# Shaping a minibinder against DnaJ

The starting design is a 67-residue minibinder that lays its first and third helices against the molecular chaperone DnaJ from Sulfurospirillum. All structures and binding changes here are computed predictions, not laboratory measurements.

The target, possibly a single domain of DnaJ: MTYNEFEKAVEVMQLCTKVTQENLKARYKELSKLYHPDMPTGDAKKFDELAHAYRLLKTYMQEYKFSFTKEEFSEQHPTILNMEDWLSGRG

The starting binder: MSPAFAIFAKLMLEVFDAIDSGTDAKTLEELLKQVKEAKKRFSGDEASFYGDVLEDILEDALKEIKS

The two are predicted to dock like this:
Amino acid sequence: MTYNEFEKAVEVMQLCTKVTQENLKARYKELSKLYHPDMPTGDAKKFDELAHAYRLLKTYMQEYKFSFTKEEFSEQHPTILNMEDWLSGRG
Amino acid sequence: MSPAFAIFAKLMLEVFDAIDSGTDAKTLEELLKQVKEAKKRFSGDEASFYGDVLEDILEDALKEIKS
């Protein structure tokens, strides 16, 4: 998977920068219903692009390598952990 | 549109309707069987991609019901 393929998949899915697997599935369902070829708003090309984007991003998430570091934990909990680190580090 | 694309697109709506209606495991397992049969029927067709996607969605839904 190239970065260009990844970036296009994110754009096709209209994703926020941080989403869960559940968010990804919900977004895919929403867009695929909108562009479904049997719908008045249907678009077979966009419908196909969505399926490919979904599978590519699902694989990315399934193969994602988590870092078990303070930095990654802080990134996943930006409001609470980062505030505590800043406060404790001011000493 | 290929015949495989049409079949998988129809199956996708059936799967989403079943999940949205809060169906049971028996219905989801039957849909999963239909998806697997369609994947076998259209093996090698580019549209089999949709079968992979549908299988994943159905398996996740089944895990949620059985957990």
């Amino acid at each position: 998977m190239t970065y260009n393929e990844f970036e296009k998949a994110v754009e096709v899915m209209q994703l926020c920068t941080k989403v869960t697997q559940e968010n990804l599935k919900a977004r895919y369902k929403e867009l695929s219903k909108l562009y479904h070829p049997d719908m008045p708003t249907g678009d077979a090309k966009k419908f196909d692009e969505l399926a490919h984007a979904y599978r590519l991003l699902k694989t990315y998430m399934q193969e994602y390598k988590f870092s078990f570091t303070k930095e990654e934990f802080s990134e996943q909990h930006p409001t609470i952990l980062n505030m505590e680190d800043w406060l404790s580090g001011r000493g | 549109m290929s015949p495989a694309f049409a079949i998988f697109a129809k199956l996708m709506l059936e799967v989403f309707d079943a999940i949205d209606s809060g169906t049971d495991a028996k219905t989801l397992e039957e849909l999963l069987k239909q998806v697997k049969e369609a994947k076998k029927r259209f093996s090698g067709d580019e549209a089999s991609f949709y079968g992979d996607v549908l299988e994943d969605i159905l398996e996740d839904a089944l895990k949620e019901i059985k957990s």

On binder helix 1, Phe5, Ala9 and Met12 gather around target Phe47, while Asp20 pairs with target Lys29 and Lys33. On binder helix 3, Val53 and Ile57 rest against target Tyr28, and acidic side chains meet target Lys25, Arg55 and Lys58.

Each mutant is made from the running best, initially this design, and compared with it. Residues belong to the binder unless marked as the target's.

## 1. What does Ala9 to Leu do?

It is predicted to be damaging. Ala9 touches target Phe47 and hydrogen-bonds through its backbone to target His36, but the mutant cannot be placed reliably. The larger side chain may fit poorly among its present neighbours, and alanine stays.

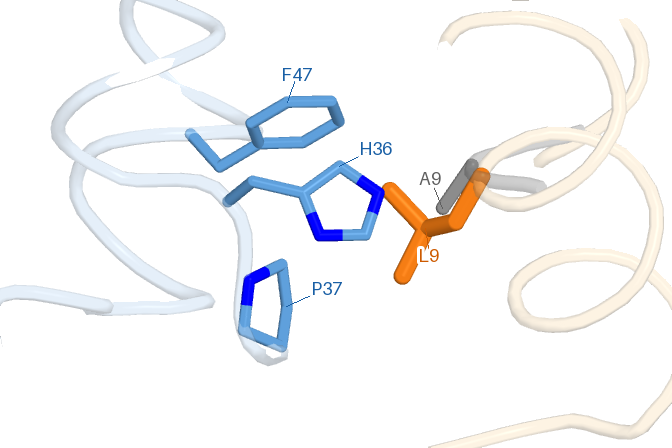
Ala9 to Leu beside target His36, Pro37 and Phe47, with the old side chain gray, the new one orange and target residues blue. Dashes in these pictures mark polar contacts in a single prediction; the description keeps to bonds found in a majority of the models.

## 2. How does Glu64 to Ala fare?

The prediction is essentially unchanged, so the mutation is dropped. Alanine removes a negative charge near target Glu22, and Met1 now meets target Pro37. However, Asp56 loses its bonds to target Tyr54 and Lys58, possibly offsetting any relief from repulsion.

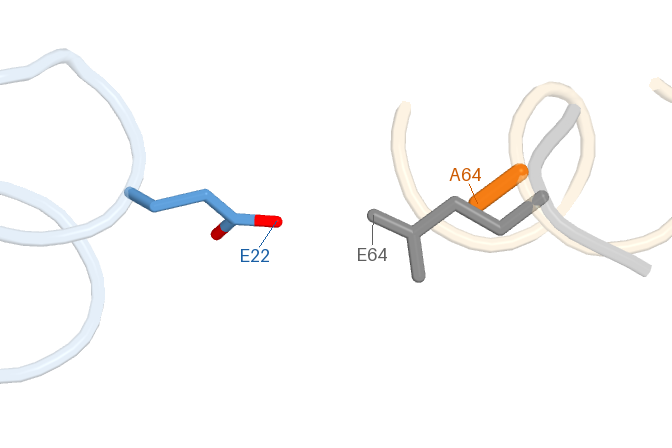
Glu64 to Ala beside target Glu22.

## 3. What about Phe5 to Tyr, Ile19 to Val and Asp56 to Glu?

They are predicted to be tolerated, without gain, and are not kept. Tyr5 preserves the ring's contacts, and position 19 still only grazes target Lys29. The longer Glu56 gives up the bonds to target Tyr54 and Lys58, while Met12 leaves target Tyr28.

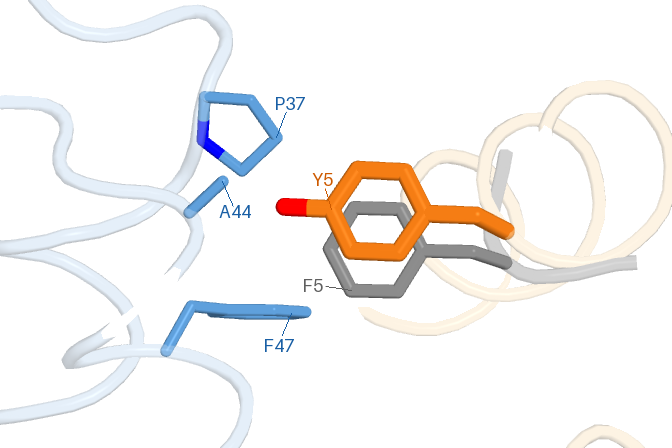
Phe5 to Tyr with target Pro37, Ala44 and Phe47.

## 4. What does Phe5 to Tyr do alone?

It comes out level in the prediction, and phenylalanine stays. The ring still lies against target Pro37 and Phe47, though no longer target Ala44. The added hydroxyl seems to offer little here.

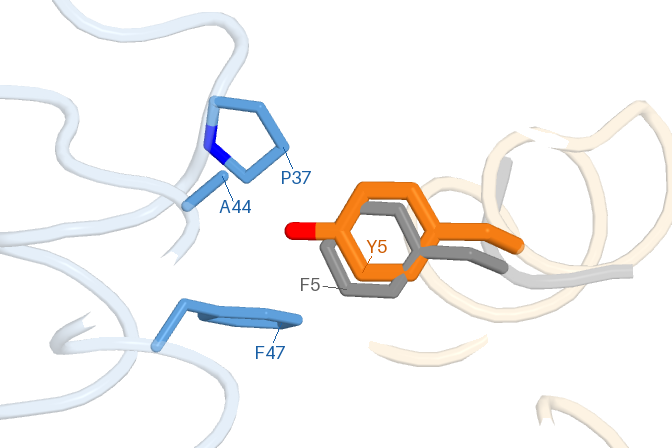
Phe5 to Tyr alone, with target Pro37, Ala44 and Phe47.

## 5. What follows from Lys10 to Ser?

Predicted affinity hardly moves, and the running best stands. Both side chains only brush target His36, so length and charge probably matter little here.

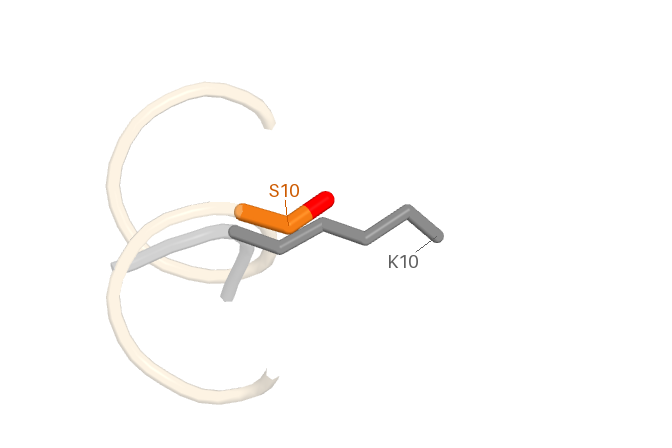
Lys10 to Ser, with no target residue near enough to draw.

## 6. How do Met1 to Tyr, Phe16 to Leu and Tyr50 to Phe fare?

The modelled interaction holds steady, and none is retained. Tyr1 reaches target Ala44, and Leu16 still leans on target Lys29 and Lys33. Phe50 stays against target Phe47 and Ala51 but, lacking a hydroxyl, loses the hydrogen bond to target Asp48. Asp20 also loses its salt bridge to target Lys29.

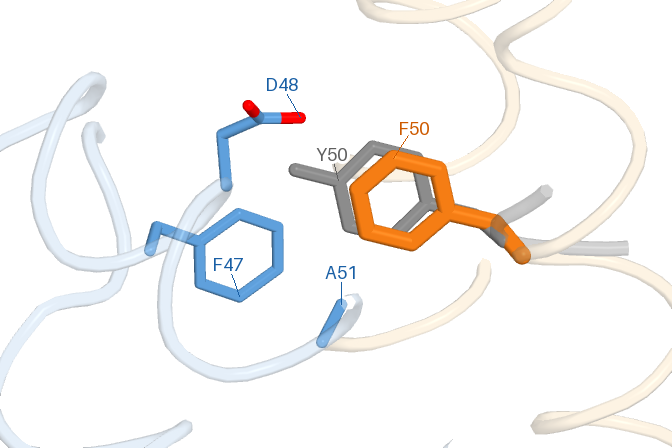
Tyr50 to Phe with target Phe47, Asp48 and Ala51.

## 7. What does Asp52 to His do?

It is predicted to be tolerated but brings no advantage, so aspartate stays. Histidine touches target Arg55 without the former salt bridge, and Asp56 loses its bonds to target Tyr54 and Lys58. These polar links appear dispensable.

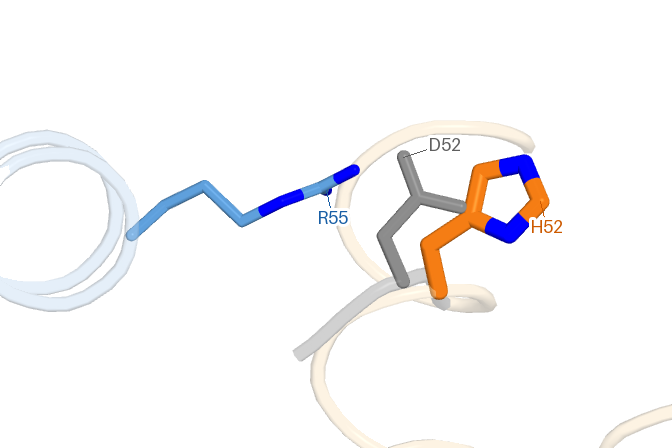
Asp52 to His beside target Arg55.

## 8. What happens with Ile57 to Phe?

Predicted affinity increases, and this mutant becomes the running best. Isoleucine contacts target Tyr28, whereas phenylalanine also reaches target Lys25. A broad ring plausibly suits the surface formed by a tyrosine and the hydrocarbon stem of a lysine.

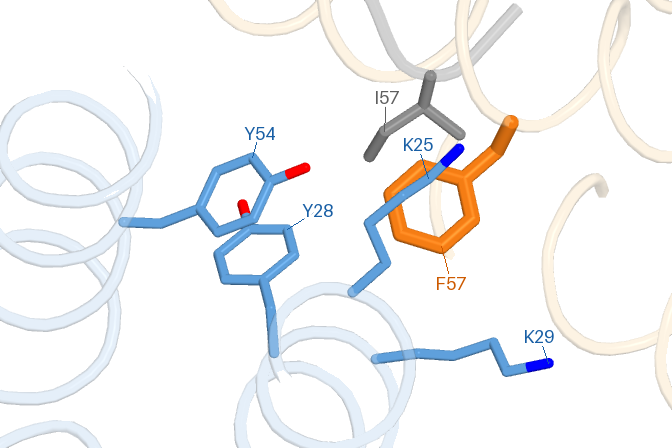
Ile57 to Phe with target Lys25, Tyr28, Lys29 and Tyr54.

## 9. What about Phe16 to Leu, Tyr50 to Asp and Phe57 to Leu?

This mutant comes out far behind in the prediction and is discarded. The original rings cover target Tyr28, Phe47, Ala51 and nearby lysines; without them, no dependable binding arrangement emerges. Charging the greasy contact at position 50 may be costly, but the mutations' effects cannot be separated.

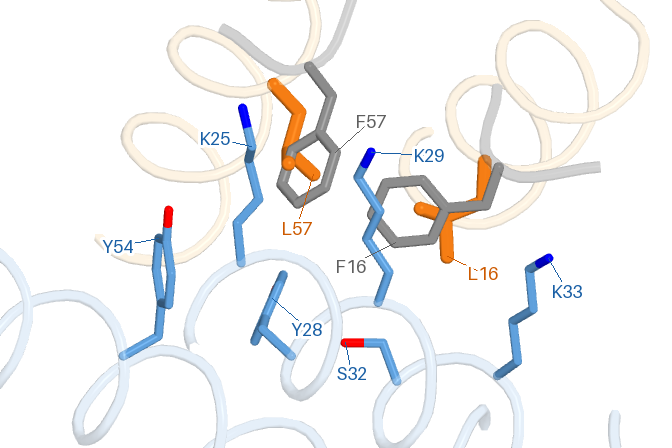
Phe57 to Leu and Phe16 to Leu with target Lys25, Tyr28, Lys29, Ser32, Lys33 and Tyr54.

## 10. How does Asp20 to Gly fare?

The modelled interaction gets weaker, so aspartate stays. Its salt bridges to target Lys29 and Lys33 vanish, and glycine makes no lasting contact. Lost charge pairing is the likely cause, although glycine can also loosen a helix.

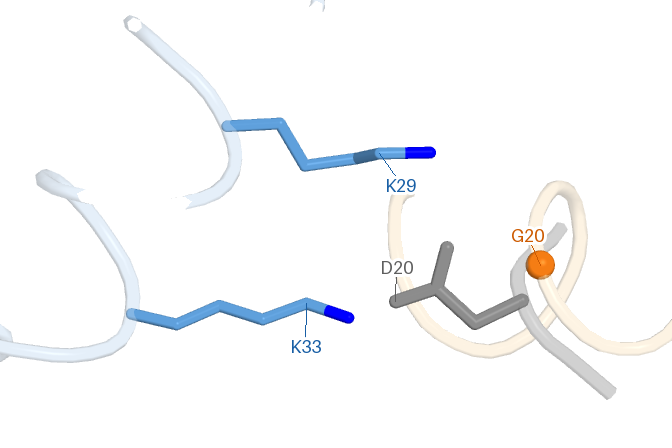
Asp20 to Gly with target Lys29 and Lys33.

## 11. What does Phe57 to Asp do?

Predicted affinity decreases sharply, and phenylalanine remains. With the ring gone from target Lys25 and Tyr28, the binder's placement becomes uncertain. Despite the nearby lysine, this spot seems to need nonpolar coverage more than a negative charge.

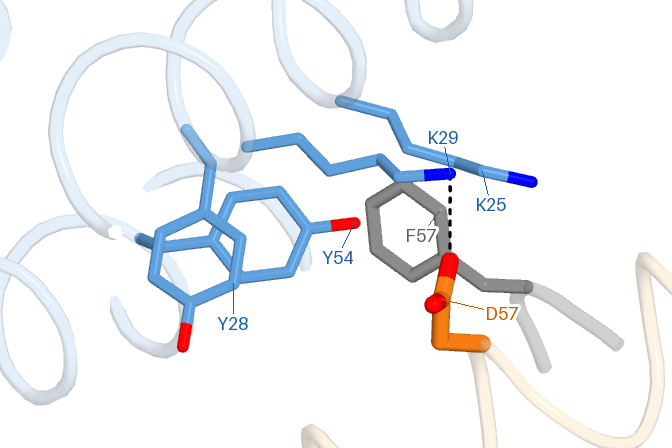
Phe57 to Asp with target Lys25, Tyr28, Lys29 and Tyr54.

## 12. What follows from Met12 to Gln, Tyr50 to Phe and Phe57 to His?

Together they are predicted to be damaging and are set aside. Gln12 still touches target Phe47 and now hydrogen-bonds to target Tyr28 and Ser32, while Phe50 and His57 keep their predecessors' partners. The contacts alone do not explain the decline, though burying polar groups may cost more than the new bonds repay.

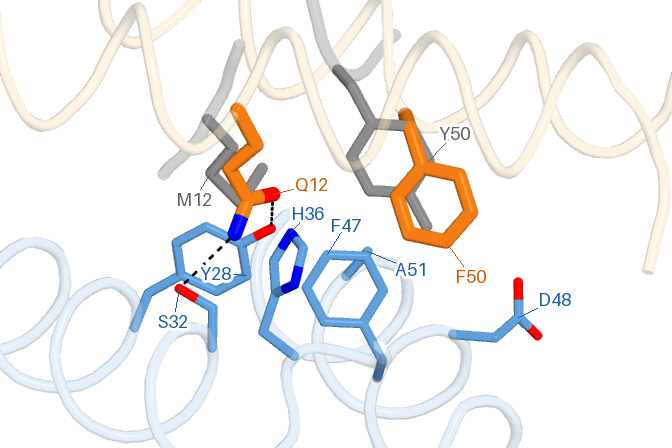
Met12 to Gln and Tyr50 to Phe with target Tyr28, Ser32, His36, Phe47, Asp48 and Ala51.

## 13. What happens with Phe57 to Gln?

Glutamine comes out behind in the prediction and is not kept. Where phenylalanine sits against target Lys25 and Tyr28, this mutant has no well-defined position. Even an uncharged polar side chain appears a poor substitute for the ring.

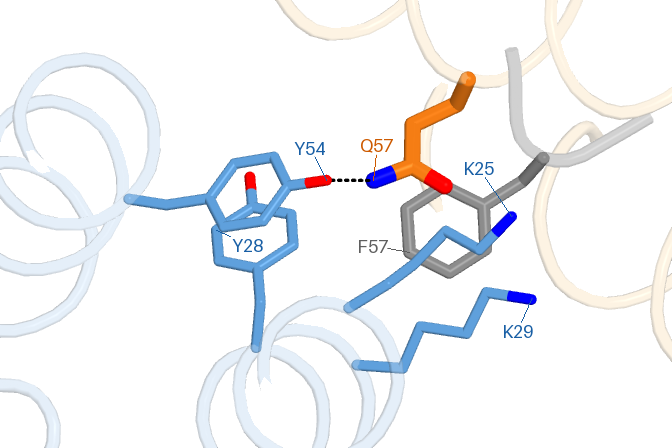
Phe57 to Gln with target Lys25, Tyr28, Lys29 and Tyr54.

## 14. How does Asp60 to Tyr fare?

Modelled binding is about the same, so aspartate stays. Tyrosine trades the salt bridge to target Lys25 for packing against target Gln21, Glu22 and Lys25, plus a hydrogen bond to that glutamate. The exchange appears roughly even.

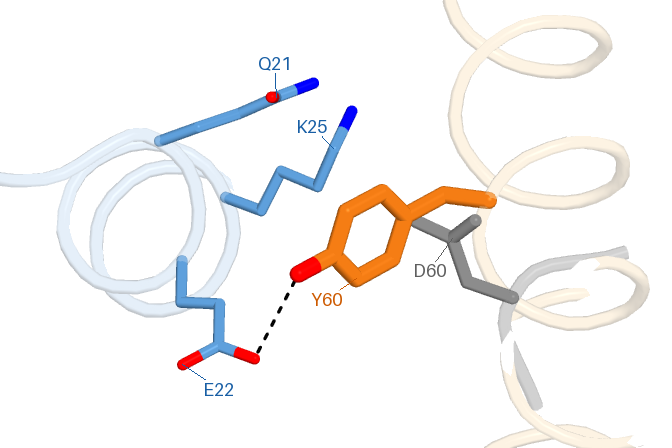
Asp60 to Tyr with target Gln21, Glu22 and Lys25.

## 15. What about Met12 to Ile, Glu46 to Met and Glu64 to Lys?

The modelled interaction gets much stronger, and all three enter the running best. Ile12 keeps target Phe47 but releases target Tyr28. Met46 finds target His52 where glutamate had no stable partner, and Lys64 just reaches target Glu22. Elsewhere, Asp45 pairs with target Arg55, Phe49 meets target Tyr54, and Tyr50 leaves target Phe47. New packing and better charge matching may both contribute, but no single mutation can be credited.

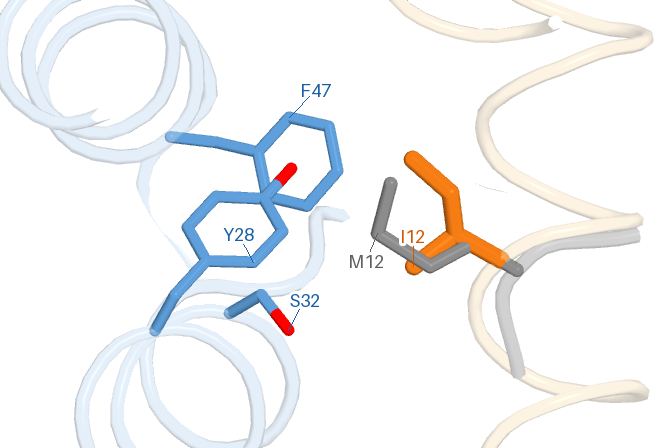
Met12 to Ile with target Tyr28, Ser32 and Phe47.

## 16. What does Ala9 to Leu do in this running best?

It is predicted to be advantageous and is carried forward. Leucine keeps the backbone hydrogen bond to target His36 and the contact with target Phe47, and adds packing against target His36 and Pro37. Tyr50 regains target Phe47, and Lys64 forms a salt bridge with target Glu22.

The same mutation falls behind in mutant 1, so its context matters. Perhaps Ile12, a helical turn away, leaves room that methionine did not, although other positions also differ.

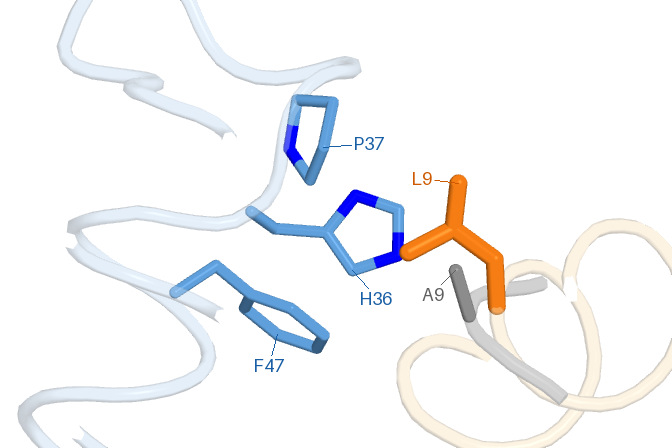
Ala9 to Leu with target His36, Pro37 and Phe47.

## 17. What happens with Val53 to Ile?

Predicted affinity decreases, and valine stays. Isoleucine keeps target Tyr28 and Tyr54 and adds target Ala51. However, Phe16 parts from target Lys33, Asp45 from target Arg55, and Phe49 from target Tyr54. The extra bulk may nudge the binder out of its close fit.

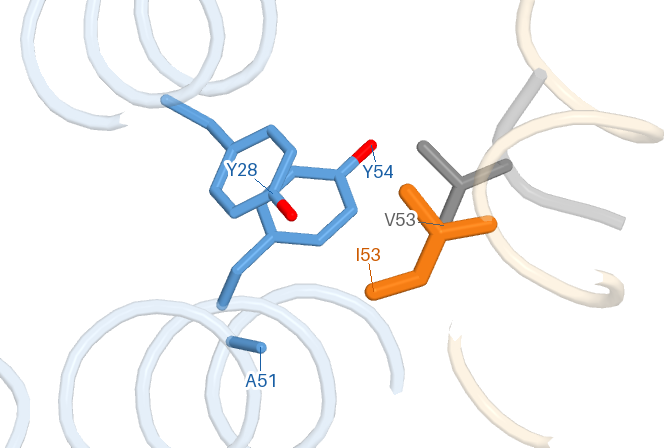
Val53 to Ile with target Tyr28, Ala51 and Tyr54.

## 18. How do Asp17 to Gln, Asp45 to Glu and Asp60 to Ala fare?

They are predicted to be severely damaging and are dropped. The aspartates pair with target Lys33, Arg55 and Lys25 respectively, whereas the mutant has no trustworthy placement. Removing two charges and shifting another may be too much at once, though each one's share is unknown.

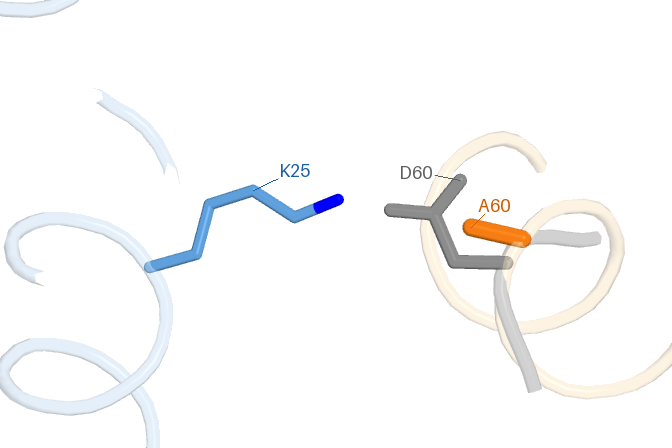
Asp60 to Ala beside target Lys25, with the mutant laid onto the earlier design's pose.

## 19. What follows from Met1 to Ser, Asp17 to Asn and Phe49 to Leu?

The prediction changes little, and the running best stands. Position 1 remains free, and Asn17 replaces the salt bridge to target Lys33 with a hydrogen bond. Leu49 keeps target Ala51 and Arg55 while exchanging target Tyr54 for target His52. These substitute contacts may be enough to compensate.

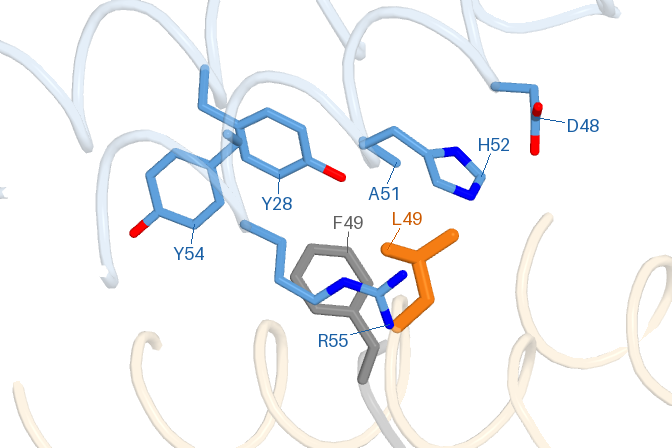
Phe49 to Leu with target Tyr28, Asp48, Ala51, His52, Tyr54 and Arg55.

## What does this target want from a binder?

The overall best is mutant 16, which comes out far ahead of the start and has a confidently predicted interface. It carries Ala9 to Leu, Met12 to Ile, Glu46 to Met, Ile57 to Phe and Glu64 to Lys.

Its sequence: MSPAFAIFLKLILEVFDAIDSGTDAKTLEELLKQVKEAKKRFSGDMASFYGDVLEDFLEDALKKIKS

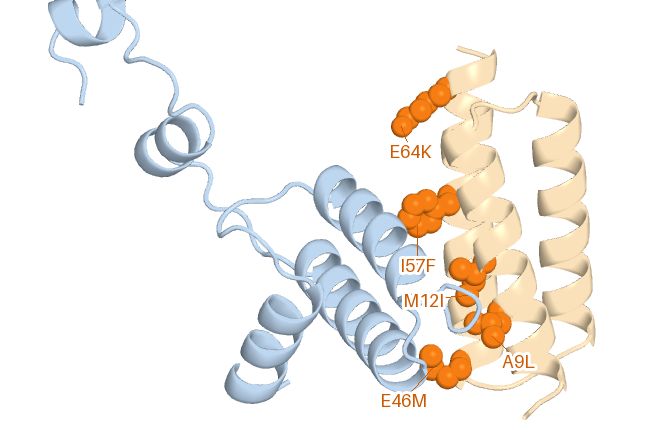
The final complex, with the target pale blue, the binder pale orange and side chains that differ from the start as orange spheres.

The predictions favor a nonpolar centre. Phe5, Leu9, Ile12 and Tyr50 surround target Phe47, and Leu9 and Leu13 cover the loop around target His36. Phe16, Val53 and Phe57 gather on target Tyr28, with Phe49 against target Tyr54. The clearest preferences are a nonpolar ring at 57, a compact side chain at 53, and leucine at 9 only in a suitable background.

Around this centre, they favor complementary charges. Asp17 and Asp20 face the patch formed by target Lys29 and Lys33, Asp45 meets target Arg55, Asp56 and Asp60 meet target Lys25, and Lys64 meets target Glu22. Positions 17 and 60 can accept neutral residues that supply replacement contacts.

The predictions argue against polar residues at 57, glycine at 20 and extra bulk at 53, and against replacing the rings at 16, 50 and 57 or the aspartates at 17, 45 and 60 all at once.